An arginine flanked by acidic and nonpolar side chains marked the largely helical binding site on the target, a plasmid stabilization protein from Verrucomicrobiota (possibly a single domain of it). All structures and binding changes described here were predicted by computation, not observed in experiments.

Target sequence: MKPYVFHREADEEFLEALRYYARISPELGGRFYDEMEKLLGDVRKAPLRYRVIRQPVRRHLSEIFPYALFYVDRPEDVWVLAVAHFRRKPLYWTHRLG

Starting minibinder, 72 residues: DKELRKEVKKAFEAIEEALKNKPSEEEYKKALDAMIDIYKRLRRAAEDEGGSSYIRELKRKLRALLKALIHR

The predicted pose of the binder on its target:
Amino acid sequence: MKPYVFHREADEEFLEALRYYARISPELGGRFYDEMEKLLGDVRKAPLRYRVIRQPVRRHLSEIFPYALFYVDRPEDVWVLAVAHFRRKPLYWTHRLG
Amino acid sequence: DKELRKEVKKAFEAIEEALKNKPSEEEYKKALDAMIDIYKRLRRAAEDEGGSSYIRELKRKLRALLKALIHR
Repeated sequence: MKPYVFHREADEEFLEALRYYARISPELGGRFYDEMEKLLGDVRKAPLRYRVIRQPVRRHLSEIFPYALFYVDRPEDVWVLAVAHFRRKPLYWTHRLG
Repeated sequence: DKELRKEVKKAFEAIEEALKNKPSEEEYKKALDAMIDIYKRLRRAAEDEGGSSYIRELKRKLRALLKALIHR
């Protein structure tokens, strides 16, 4: 599978969401963790499969939780820019591109 | 960074100890919070130090422990 790198703010978003669900129950936290790992695995297996929402950024949606992965397919890795709740402002992560 | 390494080592020991026995709900939440907080600190340190392989290895180890705690 293709390597991956999380932007720092994406790591923090994942971890805070994980904390939120896991504090509701360990089972819900586990399901969230597994769903995010699934989305990441999907992207790593087929980086070009998911819709470009703003060049070069692509989005892969969860069907179970109100979250999406925003990422860039780079030559060496998949760069995860955001783990975004659906209620976040559109394109709030654009500053992460540099 | 000696201070960060000291805190990480302490946190790993506490978390591994918590995982030896089936944790109470309170112990689980406390361990979860500690893991997430130290992960964030490691992540910030990795950015400051340019993605040191040592820090990357610690992150990987912590993520494995987090997975173990989440799934019990």

That arginine, target Arg19, formed salt bridges with Asp33 and Asp37 on the binder's second helix, which also ran past target Arg8, Asp11 and Leu15. The binder's third helix lay against target Leu18, Gly30 and Tyr33. All mutations were made in the binder, each variant being built on and compared with the current lead, initially the starting design.

## Variant 1

The mutations p.Tyr28Gln/p.Arg43Tyr, both in helix 2, were predicted to make the design bind less well. Gln28 preserved the contact with target Pro26. Arg43 had formed a salt bridge with target Asp11 and a hydrogen bond to the Phe6 backbone; Tyr43 lost both, although it hydrogen-bonded to Asp11 and still lay against Arg8. Binder Arg44 also lost its salt bridge to target Glu12. The cost could not be assigned to either mutation, and neither was kept.

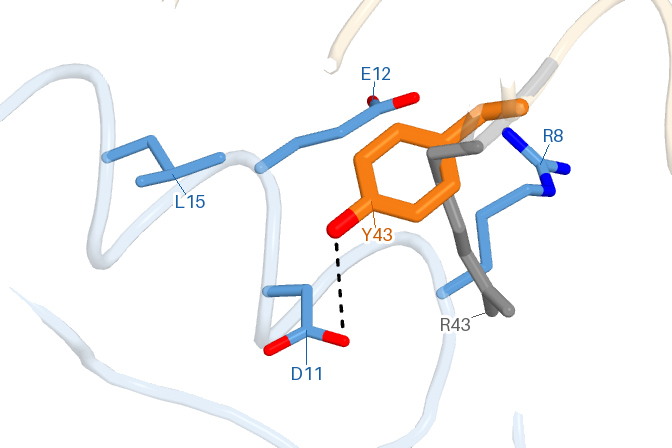
p.Arg43Tyr near target Arg8, Asp11, Glu12 and Leu15, with the old binder superposed on the new pose, the old side chain gray, the new one orange and target residues blue. Each close-up shows one of several predicted models, with close polar atoms joined by dashes; the text counts only contacts that most of the models share.

## Variant 2

For p.Ile36Met/p.Leu66Glu, modelled binding was greatly weakened. Ile36 in helix 2 had rested on target Leu15 and Arg19, and Leu66 in helix 3 on target Leu18 and Tyr33. The variant could not be placed reliably on the target, so its contacts were unknown. Putting a carboxylate against a nonpolar patch was a plausible penalty, though methionine may have contributed.

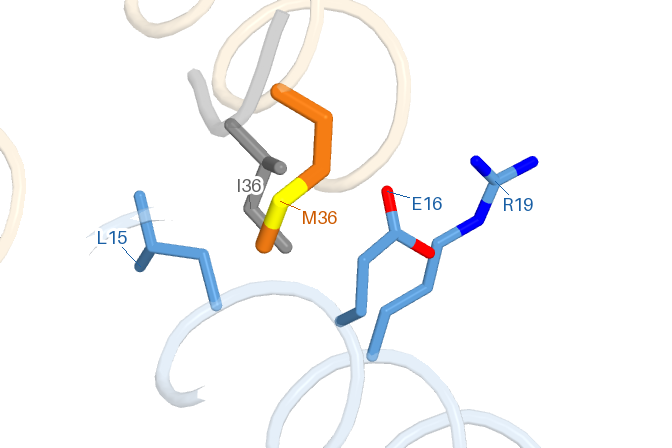
p.Ile36Met beside target Leu15, Glu16 and Arg19.

## Variant 3

Predictions placed p.Ile36Glu/p.Arg63Phe below the current lead. In helix 3, Arg63 had only grazed target Tyr4, Tyr33 and Glu37, whereas Phe63 nestled against Phe14 and Leu15. Glu36 gave up target Leu15 and paired with Arg19. The binder shifted, and its Asp33 and Asp37 lost their own salt bridges to Arg19, suggesting that the new acid displaced existing partners instead of adding to them.

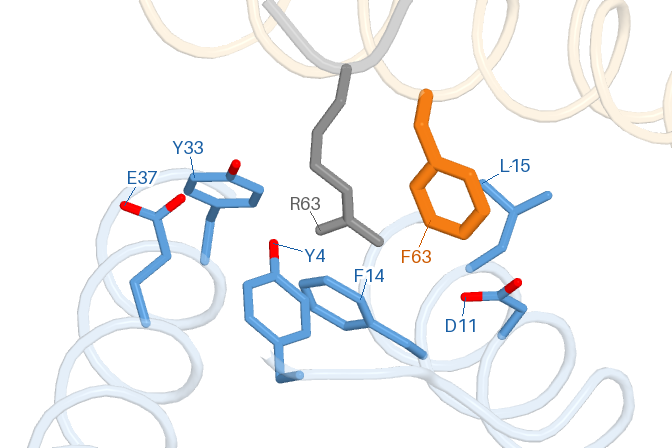
p.Arg63Phe among target Tyr4, Asp11, Phe14, Leu15, Tyr33 and Glu37.

## Variant 4

Applied to the current lead, p.Tyr28Asn/p.Arg72Leu disfavored predicted binding. The short Asn28 only brushed target Pro26, on which the tyrosine had rested. The terminal Arg72 had been marginally in touch with the same proline, and Leu72 found no stable partner. Reduced cover of Pro26 was a possible cause, but the mutations were not tested separately.

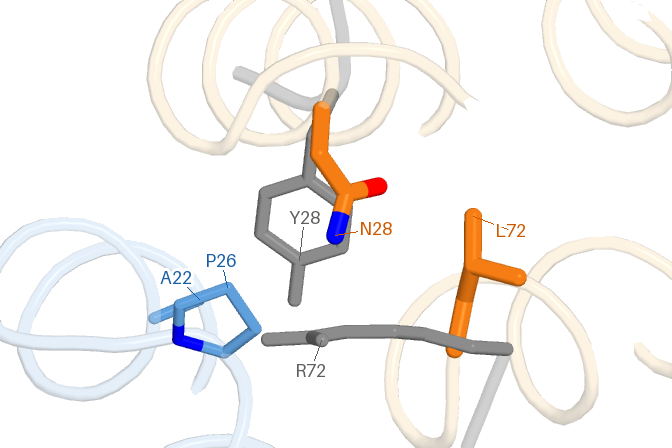
p.Tyr28Asn/p.Arg72Leu with target Ala22 and Pro26.

## Variant 5

The helix 2 mutation p.Tyr39Leu made no appreciable difference to predicted binding. Tyr39 had lain against target Asp11 and Leu15, and leucine retained only Leu15. Nonpolar contact with that residue therefore appeared sufficient in this design. The tyrosine was kept.

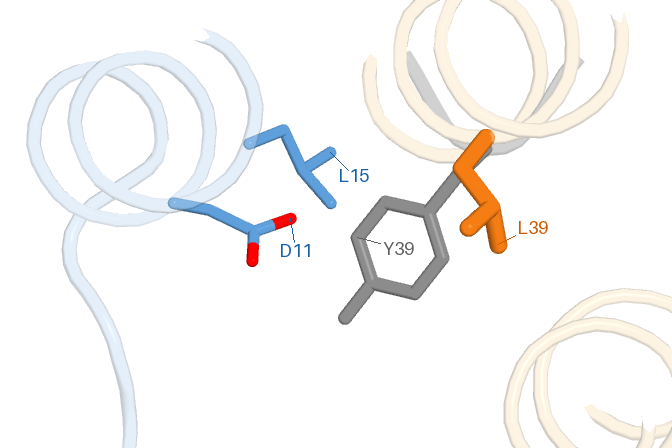
p.Tyr39Leu next to target Asp11 and Leu15.

## Variant 6

With p.Glu25Gln/p.Leu32Tyr, both in helix 2, computed binding fell sharply. Glu25 had made no lasting contact with the target, while Leu32 had sat against target Ala22. No dependable pose was obtained. A bulky ring may have been hard to fit where the helices met so closely, although an effect of removing the Glu25 charge could not be excluded.

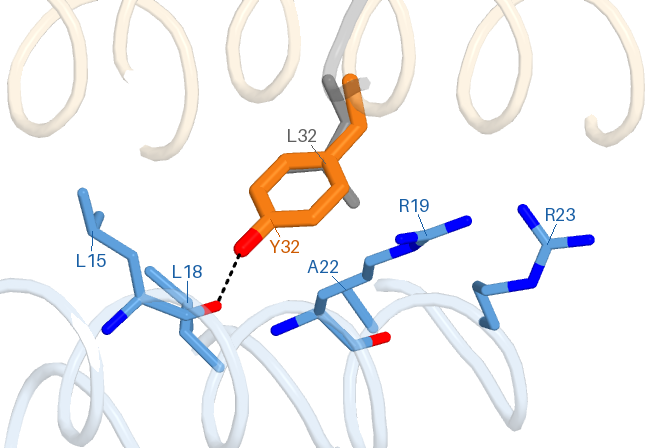
p.Leu32Tyr with target Leu15, Leu18, Arg19, Ala22 and Arg23.

## Variant 7

The model put p.Arg44Val/p.Leu66Gly far below the current lead. Arg44 in helix 2 had formed a salt bridge with target Glu12, despite lying near the like charge of Arg8. Valine could not make that bridge, and glycine removed the side chain that had covered target Leu18 and Tyr33. Both residues also favor helices less than those they replaced. The pose was again uncertain, as in the other variant lacking Leu66, leaving the starting design as the current lead.

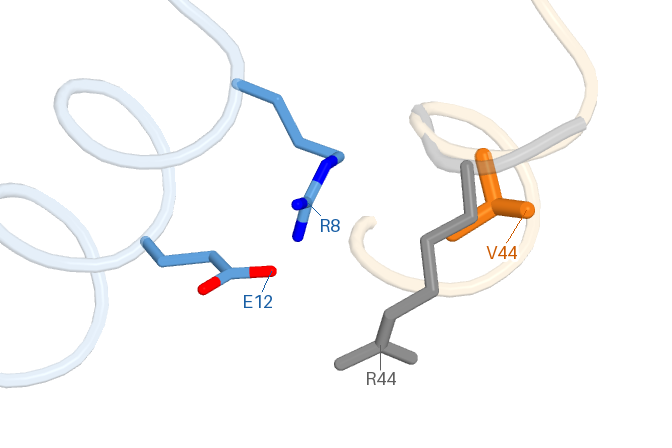
p.Arg44Val near target Arg8 and Glu12.

## Variant 8

On its own, p.Arg63Met favored predicted binding. Where arginine had skimmed target Tyr4, Tyr33 and Glu37, methionine settled against the Tyr33 ring. A flexible, uncharged side chain probably suited this aromatic surface better, and the gain came even though binder Asp37 moved close to the like-charged target Glu16. The result also hinted that the acid at position 36, more than the nonpolar residue at 63, had hurt variant 3. This variant became the current lead.

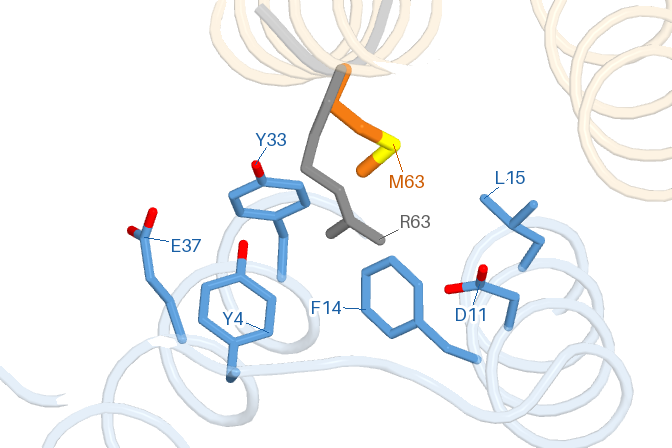
p.Arg63Met among target Tyr4, Asp11, Phe14, Leu15, Tyr33 and Glu37.

## Variant 9

Introducing p.Arg43Lys was expected to make the design bind worse. Lysine maintained the salt bridge to target Asp11 but lost arginine's hydrogen bond to the Phe6 backbone and its close packing against Arg8 and Asp11. Binder Tyr39 also lost its hydrogen bond and packing with Asp11. Lysine thus seemed to retain a long, charged side chain without the contacts that had helped accommodate one.

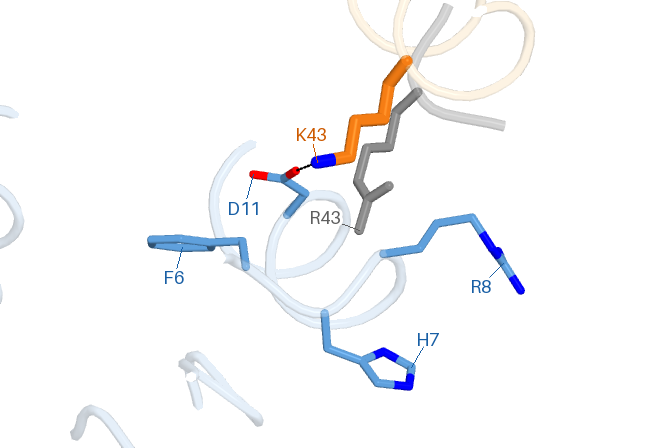
p.Arg43Lys with target Phe6, His7, Arg8 and Asp11.

## Variant 10

For p.Ile70Val in helix 3, modelled binding was essentially unchanged. Ile70 had contacted target Leu18 and Gly29 in the current lead. The smaller valine left Leu18 and lay over Gly29, Gly30 and Tyr33, while binder His71 gained packing against target Tyr33 and Asp34. The flat surface at the glycines apparently accepted either branched side chain, and the mutation was not adopted at this step.

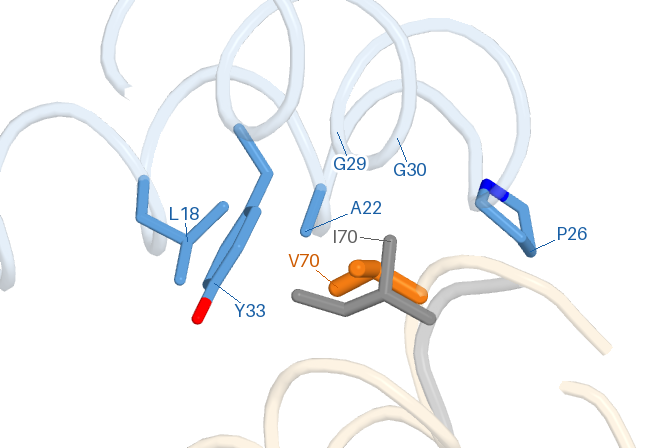
p.Ile70Val with target Leu18, Ala22, Pro26, Gly29, Gly30 and Tyr33.

## Variant 11

The helix 2 pair p.Lys29Val/p.Glu47Lys was predicted to fall well below the current lead. Val29 made fuller contact with target Arg23 than the lysine had. Glu47 had packed against target Arg8 and formed a salt bridge with it, whereas Lys47 scarcely reached it, and binder Arg44 drew away from Arg8 too. Charge reversal beside that arginine was the readiest explanation, though it was not isolated.

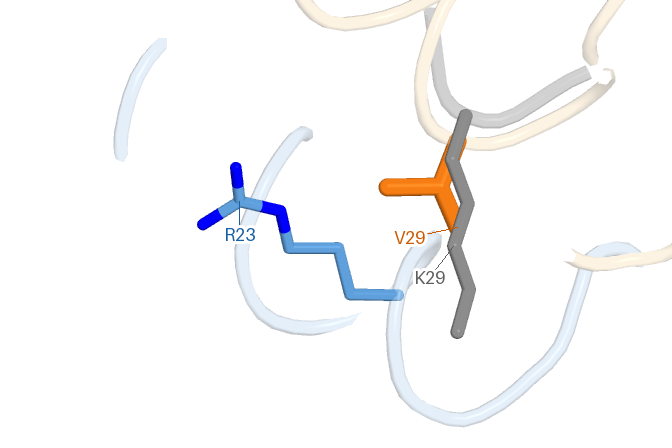
p.Lys29Val beside target Arg23.

## Variant 12

In the current lead, p.Leu32Val/p.Asp33Glu disfavored computed binding. Val32 was barely within reach of target Ala22. Glu33 preserved the salt bridges to target Arg19 and Arg23 and added packing on Arg19, but the binder shifted and its Lys40 lost packing against target Glu12. Shortening one side chain while lengthening its neighbor may have upset the spacing between the helices, even with the charges conserved.

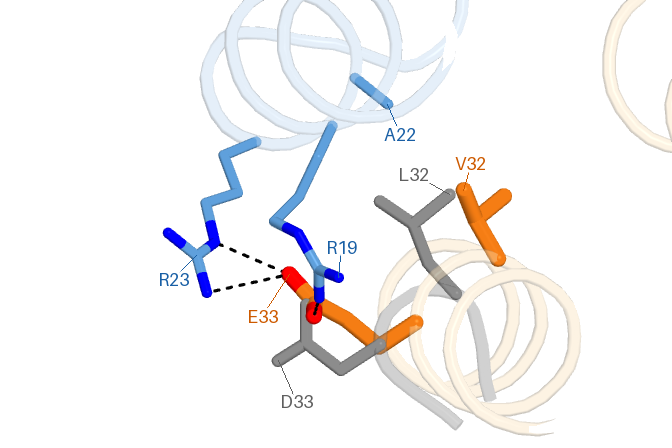
p.Leu32Val/p.Asp33Glu with target Arg19, Ala22 and Arg23.

## Variant 13

With p.Tyr28Phe, the design was predicted to bind about as well as before. In the current lead, Tyr28 had hydrogen-bonded to the backbone of target Ala22 and rested on Ala22 and Pro26. Phenylalanine kept only Pro26, and binder Leu32 also left Ala22. Binder Lys29 gained a hydrogen bond to the target Arg23 backbone, which may have compensated. The hydroxyl appeared dispensable, but the current lead was retained.

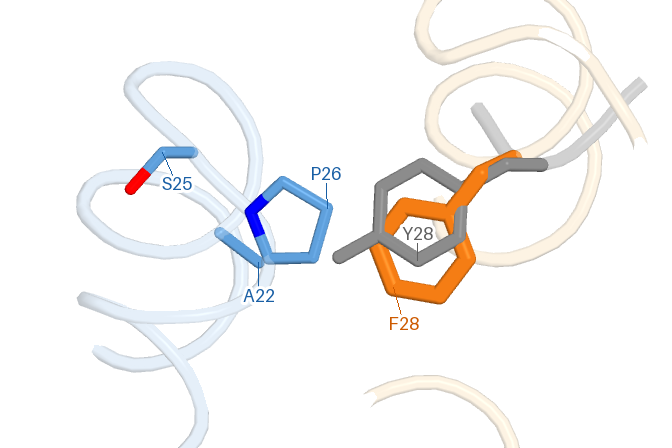
p.Tyr28Phe near target Ala22, Ser25 and Pro26.

## Variant 14

After p.Tyr28His, modelled binding remained roughly level. Histidine held none of the tyrosine's contacts with target Ala22 and Pro26, and binder Leu32 again lost Ala22. Elsewhere, binder Lys29 reached target Pro26, Leu62 met target Leu15, and Glu49 paired with target Arg74. Position 28 therefore seemed tolerant, which made lost contact there an incomplete explanation for variant 4. The mutation was not carried forward.

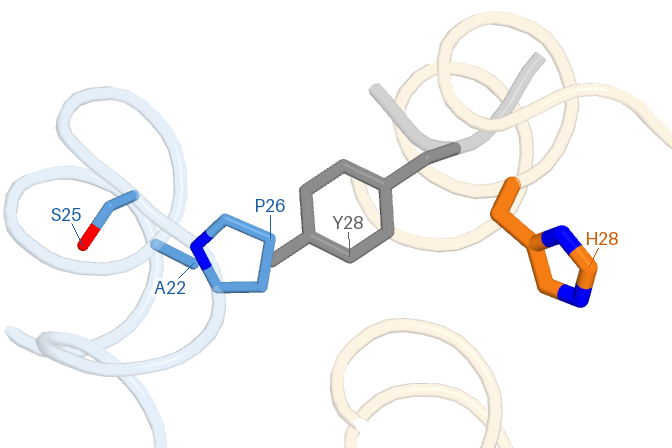
p.Tyr28His near target Ala22, Ser25 and Pro26.

## Variant 15

Predictions placed p.Arg43Ser/p.Ile70Val far above the current lead. Ser43 touched only target Arg8, abandoning the Asp11 salt bridge and the Phe6 backbone hydrogen bond. Val70 covered target Gly29 and Gly30, binder His71 gained packing on target Tyr33 and Asp34, and binder Leu32 reached target Arg23.

Because p.Ile70Val alone had been neutral in the same background, the gain pointed to serine, by itself or in concert with valine. The contacts did not readily explain it. A small, neutral residue may have relieved crowding and repulsion near target Arg8, consistent with the poorer results for variants carrying tyrosine or lysine here. Both mutations were carried forward.

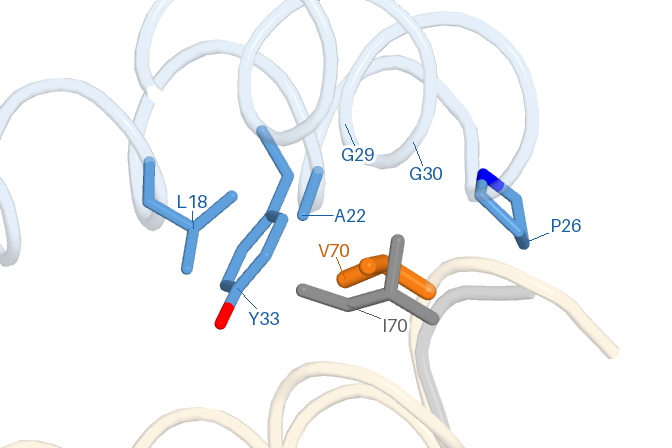
p.Ile70Val with target Leu18, Ala22, Pro26, Gly29, Gly30 and Tyr33.

## Variant 16

Applied to the new lead, p.Lys29Trp/p.Tyr39Phe strongly disfavored predicted binding. Lys29 had lain against target Arg23 despite their like charges, while tryptophan only skimmed Ala22 and Arg23. Binder Tyr28 and Leu32 both lost hold of target Ala22. Phe39 still contacted target Asp11 and Leu15 but lacked the hydrogen bond to Asp11, which binder Ser43 now supplied. Since leucine had been tolerated at 39 in an earlier background, disruption by the bulky tryptophan seemed likelier, but remained unproven.

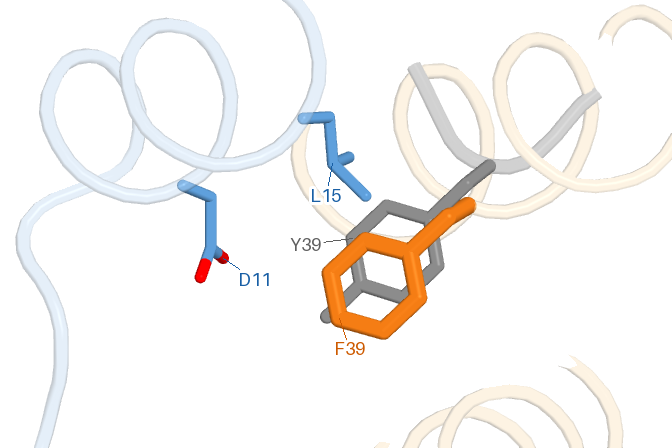
p.Tyr39Phe next to target Asp11 and Leu15.

## Final design and target preferences

The best design was variant 15, carrying p.Arg43Ser/p.Arg63Met/p.Ile70Val. It was predicted to bind far better than the starting design, with a confidently modelled interface.

Final sequence: DKELRKEVKKAFEAIEEALKNKPSEEEYKKALDAMIDIYKRLSRAAEDEGGSSYIRELKRKLMALLKALVHR

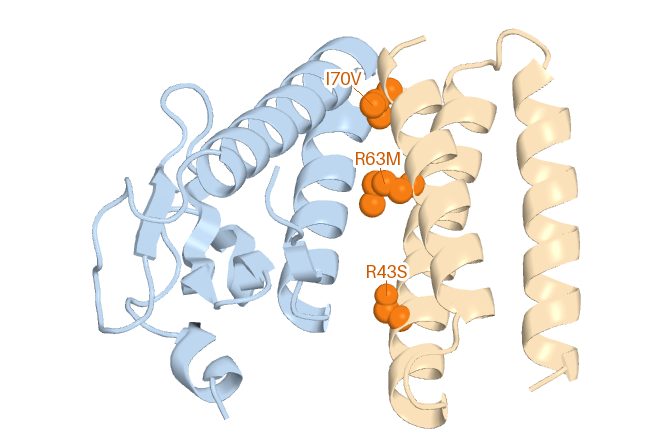
The final complex, with the target pale blue, the binder pale orange and side chains that differed from the start shown as orange spheres.

Along helix 2, the predictions favored a nonpolar strip bordered by complementary charges. Binder Leu32, Ile36 and Tyr39 covered target Ala22, Arg19 and Leu15. Acids at binder positions 33 and 37 engaged target Arg19, with Asp33 also reaching Arg23, and binder Glu47 paired with target Arg8. Binder Lys40 and Arg44 matched target Glu16 and Glu12. Position 43 did best with small, neutral serine, while 28 accepted other rings and 39 accepted leucine.

On helix 3, the predictions favored methionine at 63 against target Phe14 and Tyr33, and valine or isoleucine at 70 over the target glycines. Binder Lys67 and His71 flanked target Tyr33 and bonded to Glu37 and Asp34, respectively. Leu66 appeared worth keeping, although it was not among the final design's main contacts.

The clearest change to avoid was lysine at 43. Paired mutations also argued, less directly, against acids at 36 or 66, glycine at 66, a positive charge at 47, resizing Leu32 and replacing Lys29.